Biochemist: The target is the bacterial cold shock-like protein CspA.

Target sequence: MATGTVKWFNETKGFGFITPDGGGADLFAHFSEIQGSGFKTLKDGQKVSFEVKQGPKGLQASGIKPE

Starting binder sequence: SEEEEEEEDEKMLREIAKMPPENRGRVLGGLIYVLEGVPGLSPEYLKELMEAAKKNASSFKEALKRIAKHMPEKDRELFELFMRIVEKLQ

Computed backbone of the complex, before any changes:
Amino acid sequence: MATGTVKWFNETKGFGFITPDGGGADLFAHFSEIQGSGFKTLKDGQKVSFEVKQGPKGLQASGIKPE
Amino acid sequence: SEEEEEEEDEKMLREIAKMPPENRGRVLGGLIYVLEGVPGLSPEYLKELMEAAKKNASSFKEALKRIAKHMPEKDRELFELFMRIVEKLQ
């Protein structure tokens, strides 16, 4: 379980990046990894928790939910 | 609306242009993740994109350009946007 802040998220295309609190490079975030019901989106500057998983070329956020 | 979508895409491109170089690989990986969800994009094309991403952003952009020519019109706009994203990484 990691935490971070949404750097930016394109709601129409459904992806963006999260800046992890613990440092390191930003993590890719896709709308399909957002937990919850309803329209799955994130807001710039939103505080989130997530798991880190290996993506096609590097780490990305998984199981994303509001803090 | 198309205007709101275009404004959101332009904002995204500006944000990507500000991202530090160490994020470059993760941006390309994220684009591949999105493309894995496109119906009709063959596994061979996805493998080609992954191999190109391992090389560099320029190779990935050229692969996008070539593959886009084989995609239905509805998907071509996404490929064009992704080429613009990759241009911001160069």

All structures and binding effects discussed here are predictions, with no measurement behind them.

What does R26K+G30W do?

Structural biologist: It ranks far lower than the starting design, our initial baseline. The binder's Arg26 hydrogen-bonds to the backbone of target Ala25 and Asp26, while its Gly30 grazes target Phe28. The variant has no reliable docking arrangement. Tryptophan may be too large for a glycine's space, but the arginine changes too.

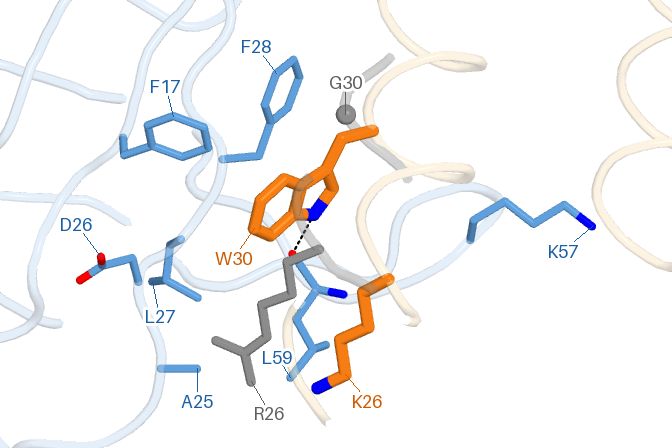
R26K+G30W near target Ala25, Asp26 and Phe28, with old side chains gray, new ones orange and target residues blue. Each close-up shows one of several predicted models, with close polar atoms joined by dashes; the text follows the consensus of the predictions, so the two can differ.

Biochemist: How about D9N+E22S+N23S+M50L?

Structural biologist: That is predicted to be beneficial and becomes the baseline. In the binder, Asn9 keeps a hydrogen bond to target Asn10 but gives up the salt bridge to target Lys13. Ser23 bonds to target Asp26 as asparagine did, and Ser22 and Leu50 remain peripheral. Binder Ile85 now meets target Phe15. Removing acidic groups near an interface can ease desolvation, though no single edit can take the credit.

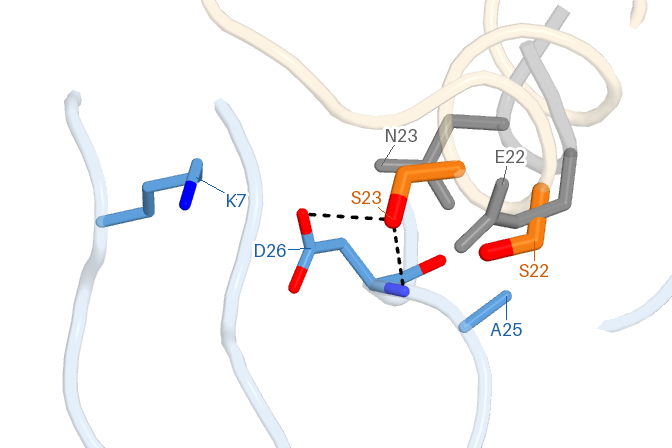
N23S and E22S beside target Lys7, Ala25 and Asp26.

Biochemist: And E8A+S22E+S23D+M83E?

Structural biologist: The prediction is strongly deleterious. Binder Ala8 cannot make the glutamate's hydrogen bonds to target Glu11 and Thr12. Binder Asp23 loses serine's bonds to target Asp26, plausibly because the carboxylates repel, and rests against target Ala25 instead. Neither new glutamate holds a contact.

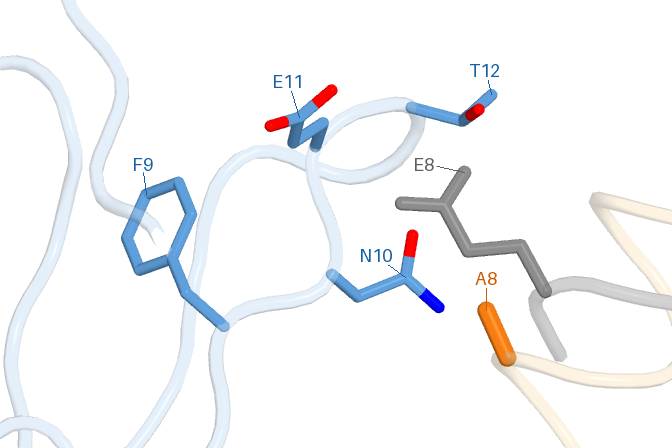
E8A next to target Asn10, Glu11 and Thr12.

Biochemist: Where does K11L+G25E+L78F+F82H land?

Structural biologist: Far lower than the baseline, with no trustworthy placement. The edits remove the salt bridge from binder Lys11 to target Asp44 and put a more polar histidine where binder Phe82 lay against target Phe15. Either might hurt, as might the added bulk at binder positions 25 and 78, which skim target Lys57 and Lys13 respectively.

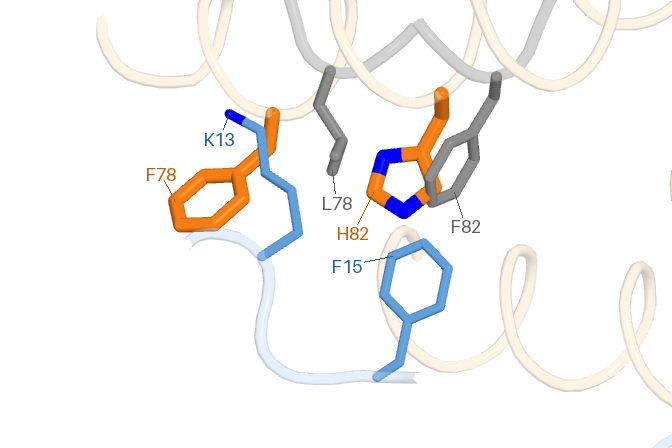
L78F and F82H, laid onto the earlier design's pose, with target Lys13 and Phe15.

Biochemist: What happens with E8L+K11A+E36Q?

Structural biologist: It is predicted to be highly deleterious, and its position on the target is uncertain. Leucine and alanine cannot reproduce the hydrogen bonds of binder Glu8 or the salt bridge of binder Lys11, so the first helix may lose its polar anchoring. Binder Glu36 had only brushed target Pro56.

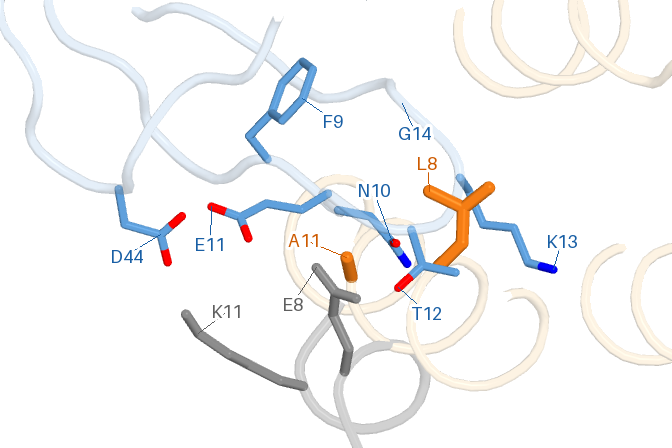
E8L and K11A, superimposed on the earlier design's pose, near target Glu11, Thr12 and Asp44.

Biochemist: How does E5Q+E15K+V34T+E36Q compare?

Structural biologist: It ranks much lower, without a dependable binding mode. In the baseline, the binder's Glu5 lies against target Thr12, its Glu15 against target Trp8 and its Val34 against target Phe15. Threonine has valine's shape but brings a hydroxyl to an aromatic surface. That could be costly, although the charge changes cloud the picture.

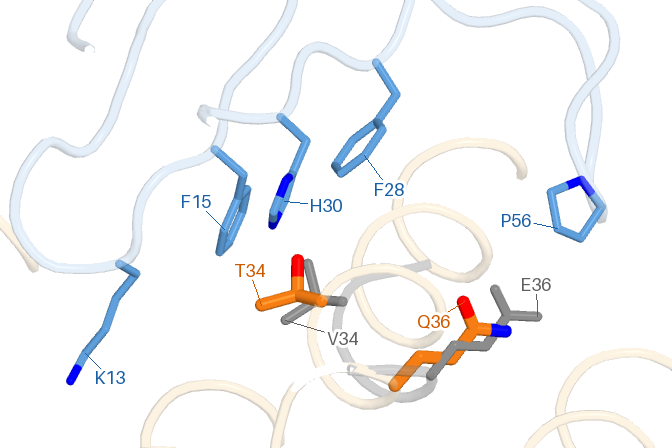
V34T and E36Q with target Phe15, Phe28 and Pro56.

Biochemist: What about E5R+K11S+I32W?

Structural biologist: This ranks well below the baseline. Binder Arg5 still meets target Thr12, but Ser11 loses the bridge to target Asp44, and Trp32 gives up isoleucine's contact with target Pro56. Binder Ser23 also releases target Asp26, while binder Leu78 gains target Lys13, suggesting that the whole binder shifts.

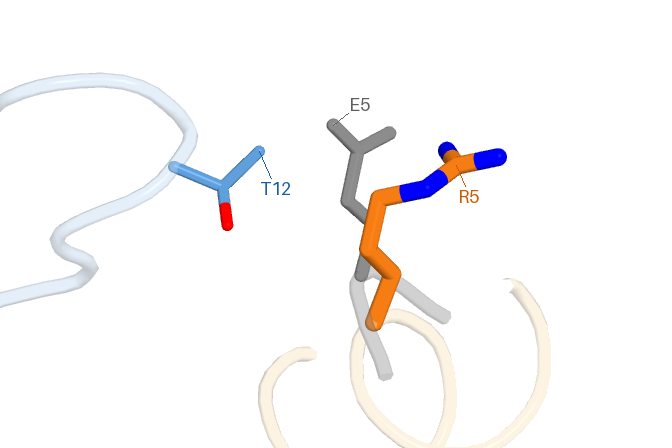
E5R alongside target Thr12.

Biochemist: And K11Y+M12S+Y33T+A53S?

Structural biologist: Strongly deleterious, by prediction, with no convincing complex. Binder Met12 had covered target Trp8, Asn10 and Phe15. Binder Tyr33 had lain against target Phe28, His30, Pro56 and Gln60 and hydrogen-bonded to target Ser32 and Glu33. Small polar replacements probably leave both areas uncovered. The residues facing target Asp44 and Lys57 change as well.

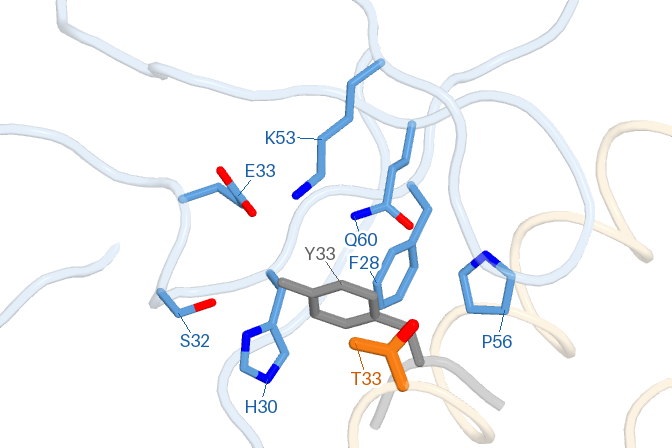
Y33T, placed on the earlier design's pose, among target Phe28, His30, Ser32 and Gln60.

Biochemist: What comes of E15K+S22E+S23N+V38I?

Structural biologist: It ranks far lower, even though binder Lys15 stays on target Trp8 and adds a salt bridge to target Asp44. Binder Asn23 keeps a side-chain bond to target Asp26 but loses the backbone one, and the binder's Glu22 and Ile38 hold no contact. Binder Ile32 and Ala53 part from target Pro56 and Lys57, so the new bridge accompanies losses elsewhere.

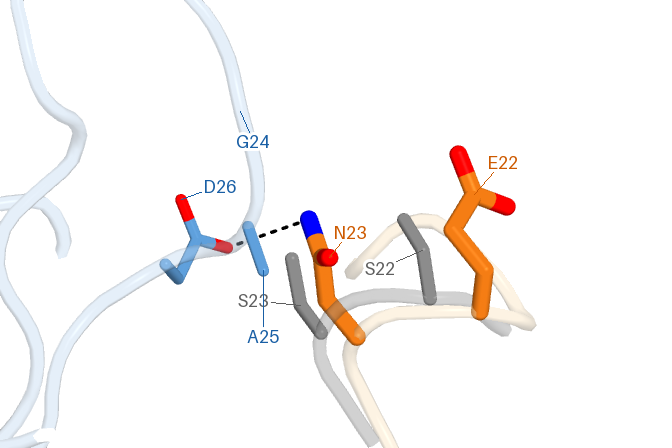
S23N and S22E next to target Ala25 and Asp26.

Biochemist: How does I16M+L31Y fare?

Structural biologist: A large deleterious effect is predicted, and the docking becomes unreliable. Binder Ile16 had rested on target Trp8, and binder Leu31 on target Phe15. Methionine is more flexible and tyrosine bigger and more polar, so either could spoil a close fit against those rings.

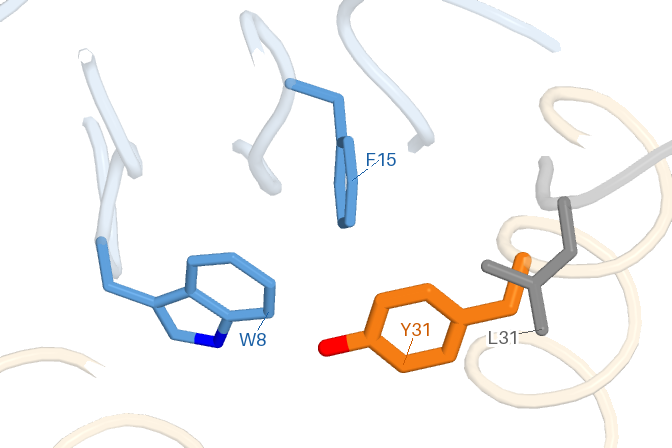
L31Y near target Trp8 and Phe15.

Biochemist: And E15N+R26N?

Structural biologist: This ranks higher and is carried forward as the baseline. Binder Asn15 retains the contact with target Trp8. Binder Asn26 hydrogen-bonds to the backbone of target Asp26 and Leu59, where arginine had reached Ala25 and Asp26. A short amide, both donor and acceptor, seems suited to linking those segments, though the edits are not separated. Binder Met19 gains target Asp26 and the binder's Ile32 and Glu36 gain target Lys57, while its Glu5 and Glu8 lose some contact.

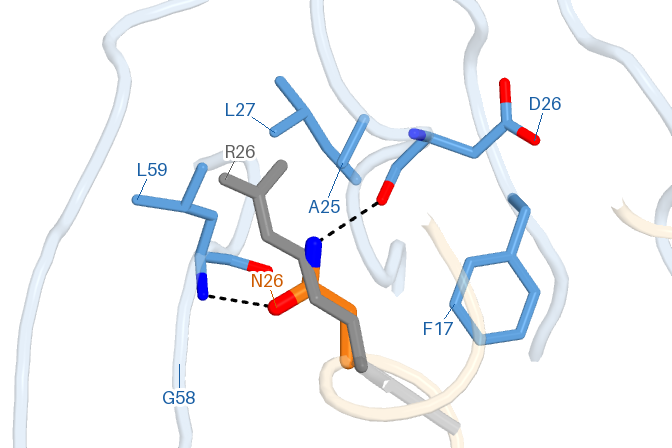
R26N with target Ala25, Asp26 and Leu59.

Biochemist: What does N15R+P21K+P43K+E51R give?

Structural biologist: It is predicted to be neutral, so the baseline stays. Binder Arg15 keeps to target Trp8 and forms a salt bridge with target Asp44, and binder Met12 picks up target Lys13. The other edits lie off the interface. An exposed salt bridge often earns little, since water already satisfies both charges.

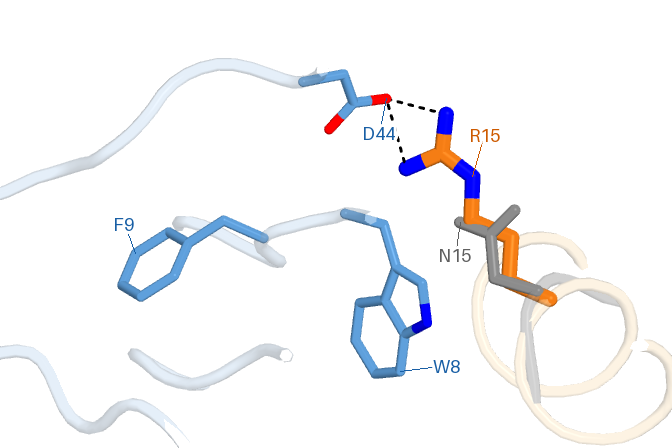
N15R beside target Trp8 and Asp44.

Biochemist: How about R24H+G25P+A53K?

Structural biologist: The variant ranks higher and takes over as the baseline. Where alanine had no lasting contact, binder Lys53 hydrogen-bonds to the backbone of target Pro56 and lies along target Lys57. Binder Pro25 grazes that same lysine and may stiffen the start of the second helix, while His24 stays clear of the target. The lysine's reach is a plausible explanation, but it is never tested alone.

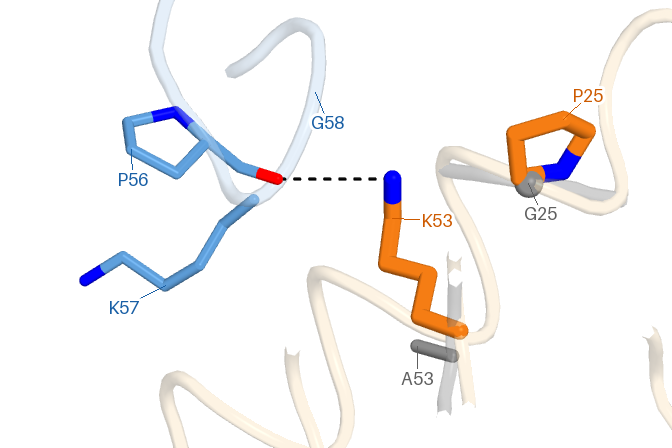
A53K and G25P by target Pro56, Lys57 and Gly58.

Biochemist: What is the effect of S22V+N26H+G30W+V34M?

Structural biologist: It is predicted to be severely deleterious, leaving no credible placement. The edits replace binder Asn26, with its backbone bonds, and binder Val34, which sits on target Phe15, along with the peripheral Ser22. Tryptophan again takes the place of binder Gly30, close to target Phe28, so crowding there is a reasonable suspicion.

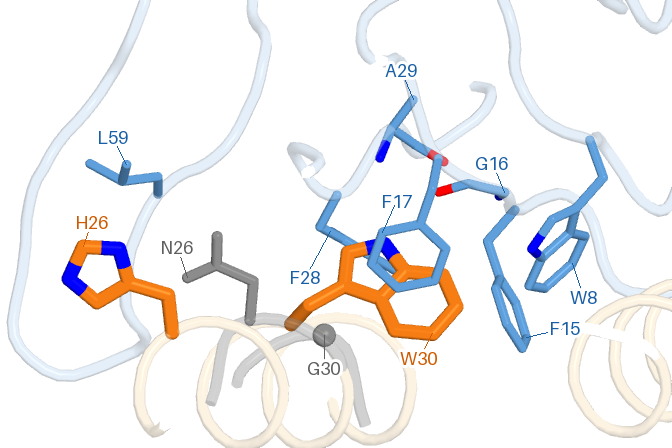
N26H and G30W, laid over the earlier design's pose, with target Phe17, Phe28 and Leu59.

Biochemist: And P25L+N26Q?

Structural biologist: That ranks lower. Binder Gln26 keeps the backbone hydrogen bond to target Leu59 but only touches target Asp26, suggesting that the longer amide fits less well. Binder Leu25 skims target Lys57 as proline did. Binder Lys53 loses its bond to target Pro56, and new contacts from the binder's Tyr33 and Phe82 apparently do not compensate.

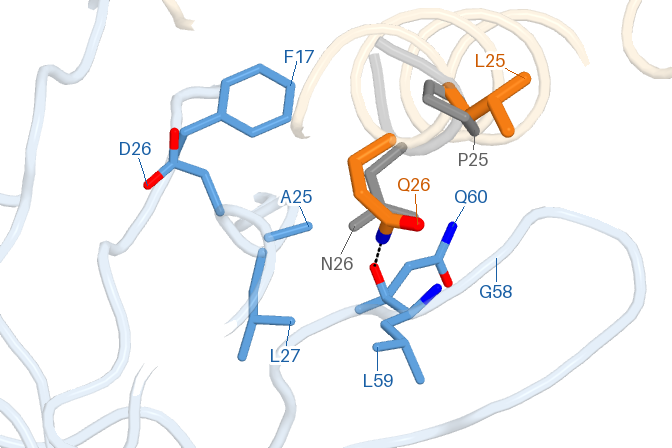
N26Q and P25L near target Asp26, Gly58 and Leu59.

Biochemist: Where does E5N+E8K+Y33M rank?

Structural biologist: Lower than the baseline. The binder's Asn5 loses the salt bridge to target Lys13, and its Lys8 the hydrogen bond to target Thr12. Binder Met33 still meets target Phe28 and Gln60 and adds Lys57, but without tyrosine's ring and hydroxyl it lets go of target His30 and Ser32. Binder Lys11 regains its bridge to target Asp44, seemingly too little to offset this.

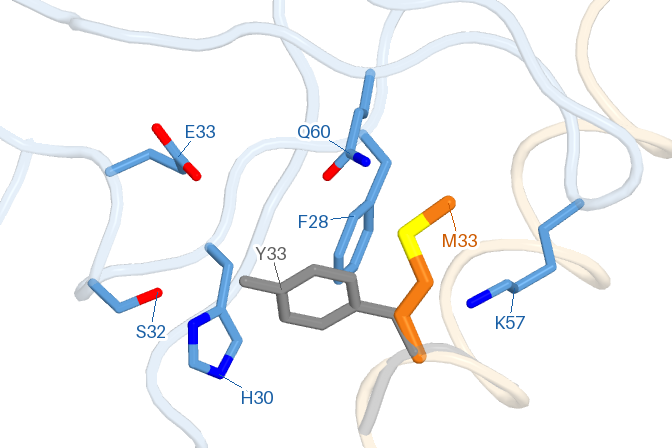
Y33M among target Phe28, His30, Ser32 and Gln60.

Biochemist: What about N15Y+P20E?

Structural biologist: The predicted effect is markedly deleterious. Binder Tyr15 still meets target Trp8, while Glu20 loses proline's light touch on target Lys7 and Asp26. Binder Val34 gains target Phe28, but the binder's Met19 and Ser23 lose interactions with target Asp26, and its Glu8 with target Thr12. Replacing proline may loosen the loop, or the new charge may repel that aspartate.

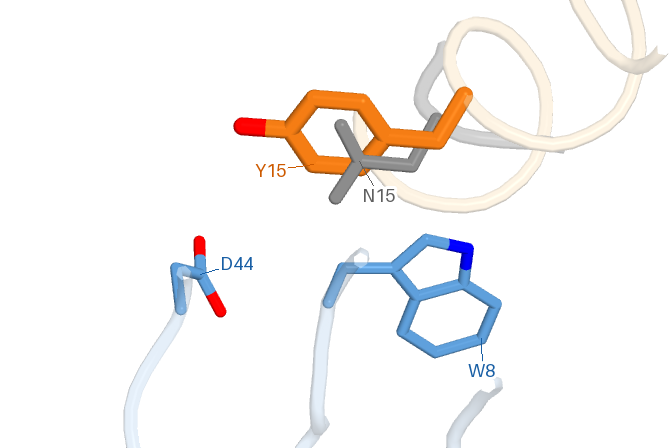
N15Y with target Trp8 and Asp44.

Biochemist: And M19R+G30N+Y33W+E36R?

Structural biologist: It ranks far lower, and the complex is poorly defined. Arginine brings a charge to where binder Met19 covered target Trp8 and Phe17, and another reverses the charge of binder Glu36, which paired with target Lys57. The binder's Gly30 and Tyr33 both grow beside target Phe28. Any of these could be responsible.

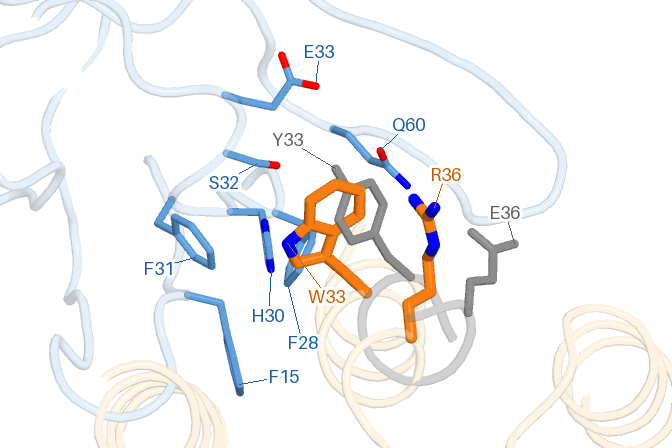
Y33W and E36R, set on the earlier design's pose, near target Phe28, His30 and Ser32.

Biochemist: Which design is best overall?

Structural biologist: The one combining D9N+E22S+N23S+M50L, E15N+R26N and R24H+G25P+A53K. It ranks far higher than the start, and its interface is predicted with confidence.

Final binder sequence: SEEEEEEENEKMLRNIAKMPPSSHPNVLGGLIYVLEGVPGLSPEYLKELLEAKKKNASSFKEALKRIAKHMPEKDRELFELFMRIVEKLQ

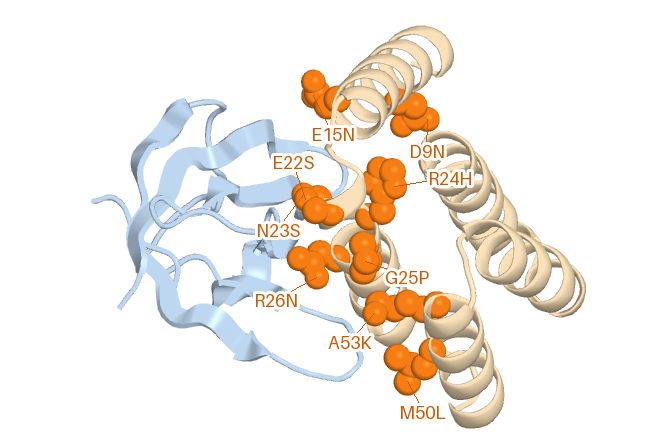
The final complex, with the target pale blue, the binder pale orange and side chains that differ from the start as orange spheres.

Biochemist: So what does this target want from a binder?

Structural biologist: The predictions favor nonpolar cover for its exposed aromatic strands: binder Met12, Ile16 and Met19 around target Trp8, with Val27 on target Phe17 and Val34 on target Phe15. Binder Tyr33 offers a ring to target Phe28 and His30 and a hydroxyl to target Ser32.

Around that core, they favor short, neutral hydrogen-bonding residues: binder Ser23 for target Asp26, and binder Asn26 for the backbone of target Asp26 and Leu59. At the edges, the binder's Glu5, Glu8 and Asn9 engage target Thr12 and Lys13, while its Ile32, Glu36, Leu50 and Lys53 hold the target's Pro56 and Lys57 loop.

Since edits always come in groups, the warnings are inferences. The predictions argue against enlarging binder Gly30, replacing Tyr33, putting polar groups in the nonpolar core or placing acids near target Asp26. Variants lacking binder Lys11 all rank much lower, yet added salt bridges to target Asp44 come with no predicted gain.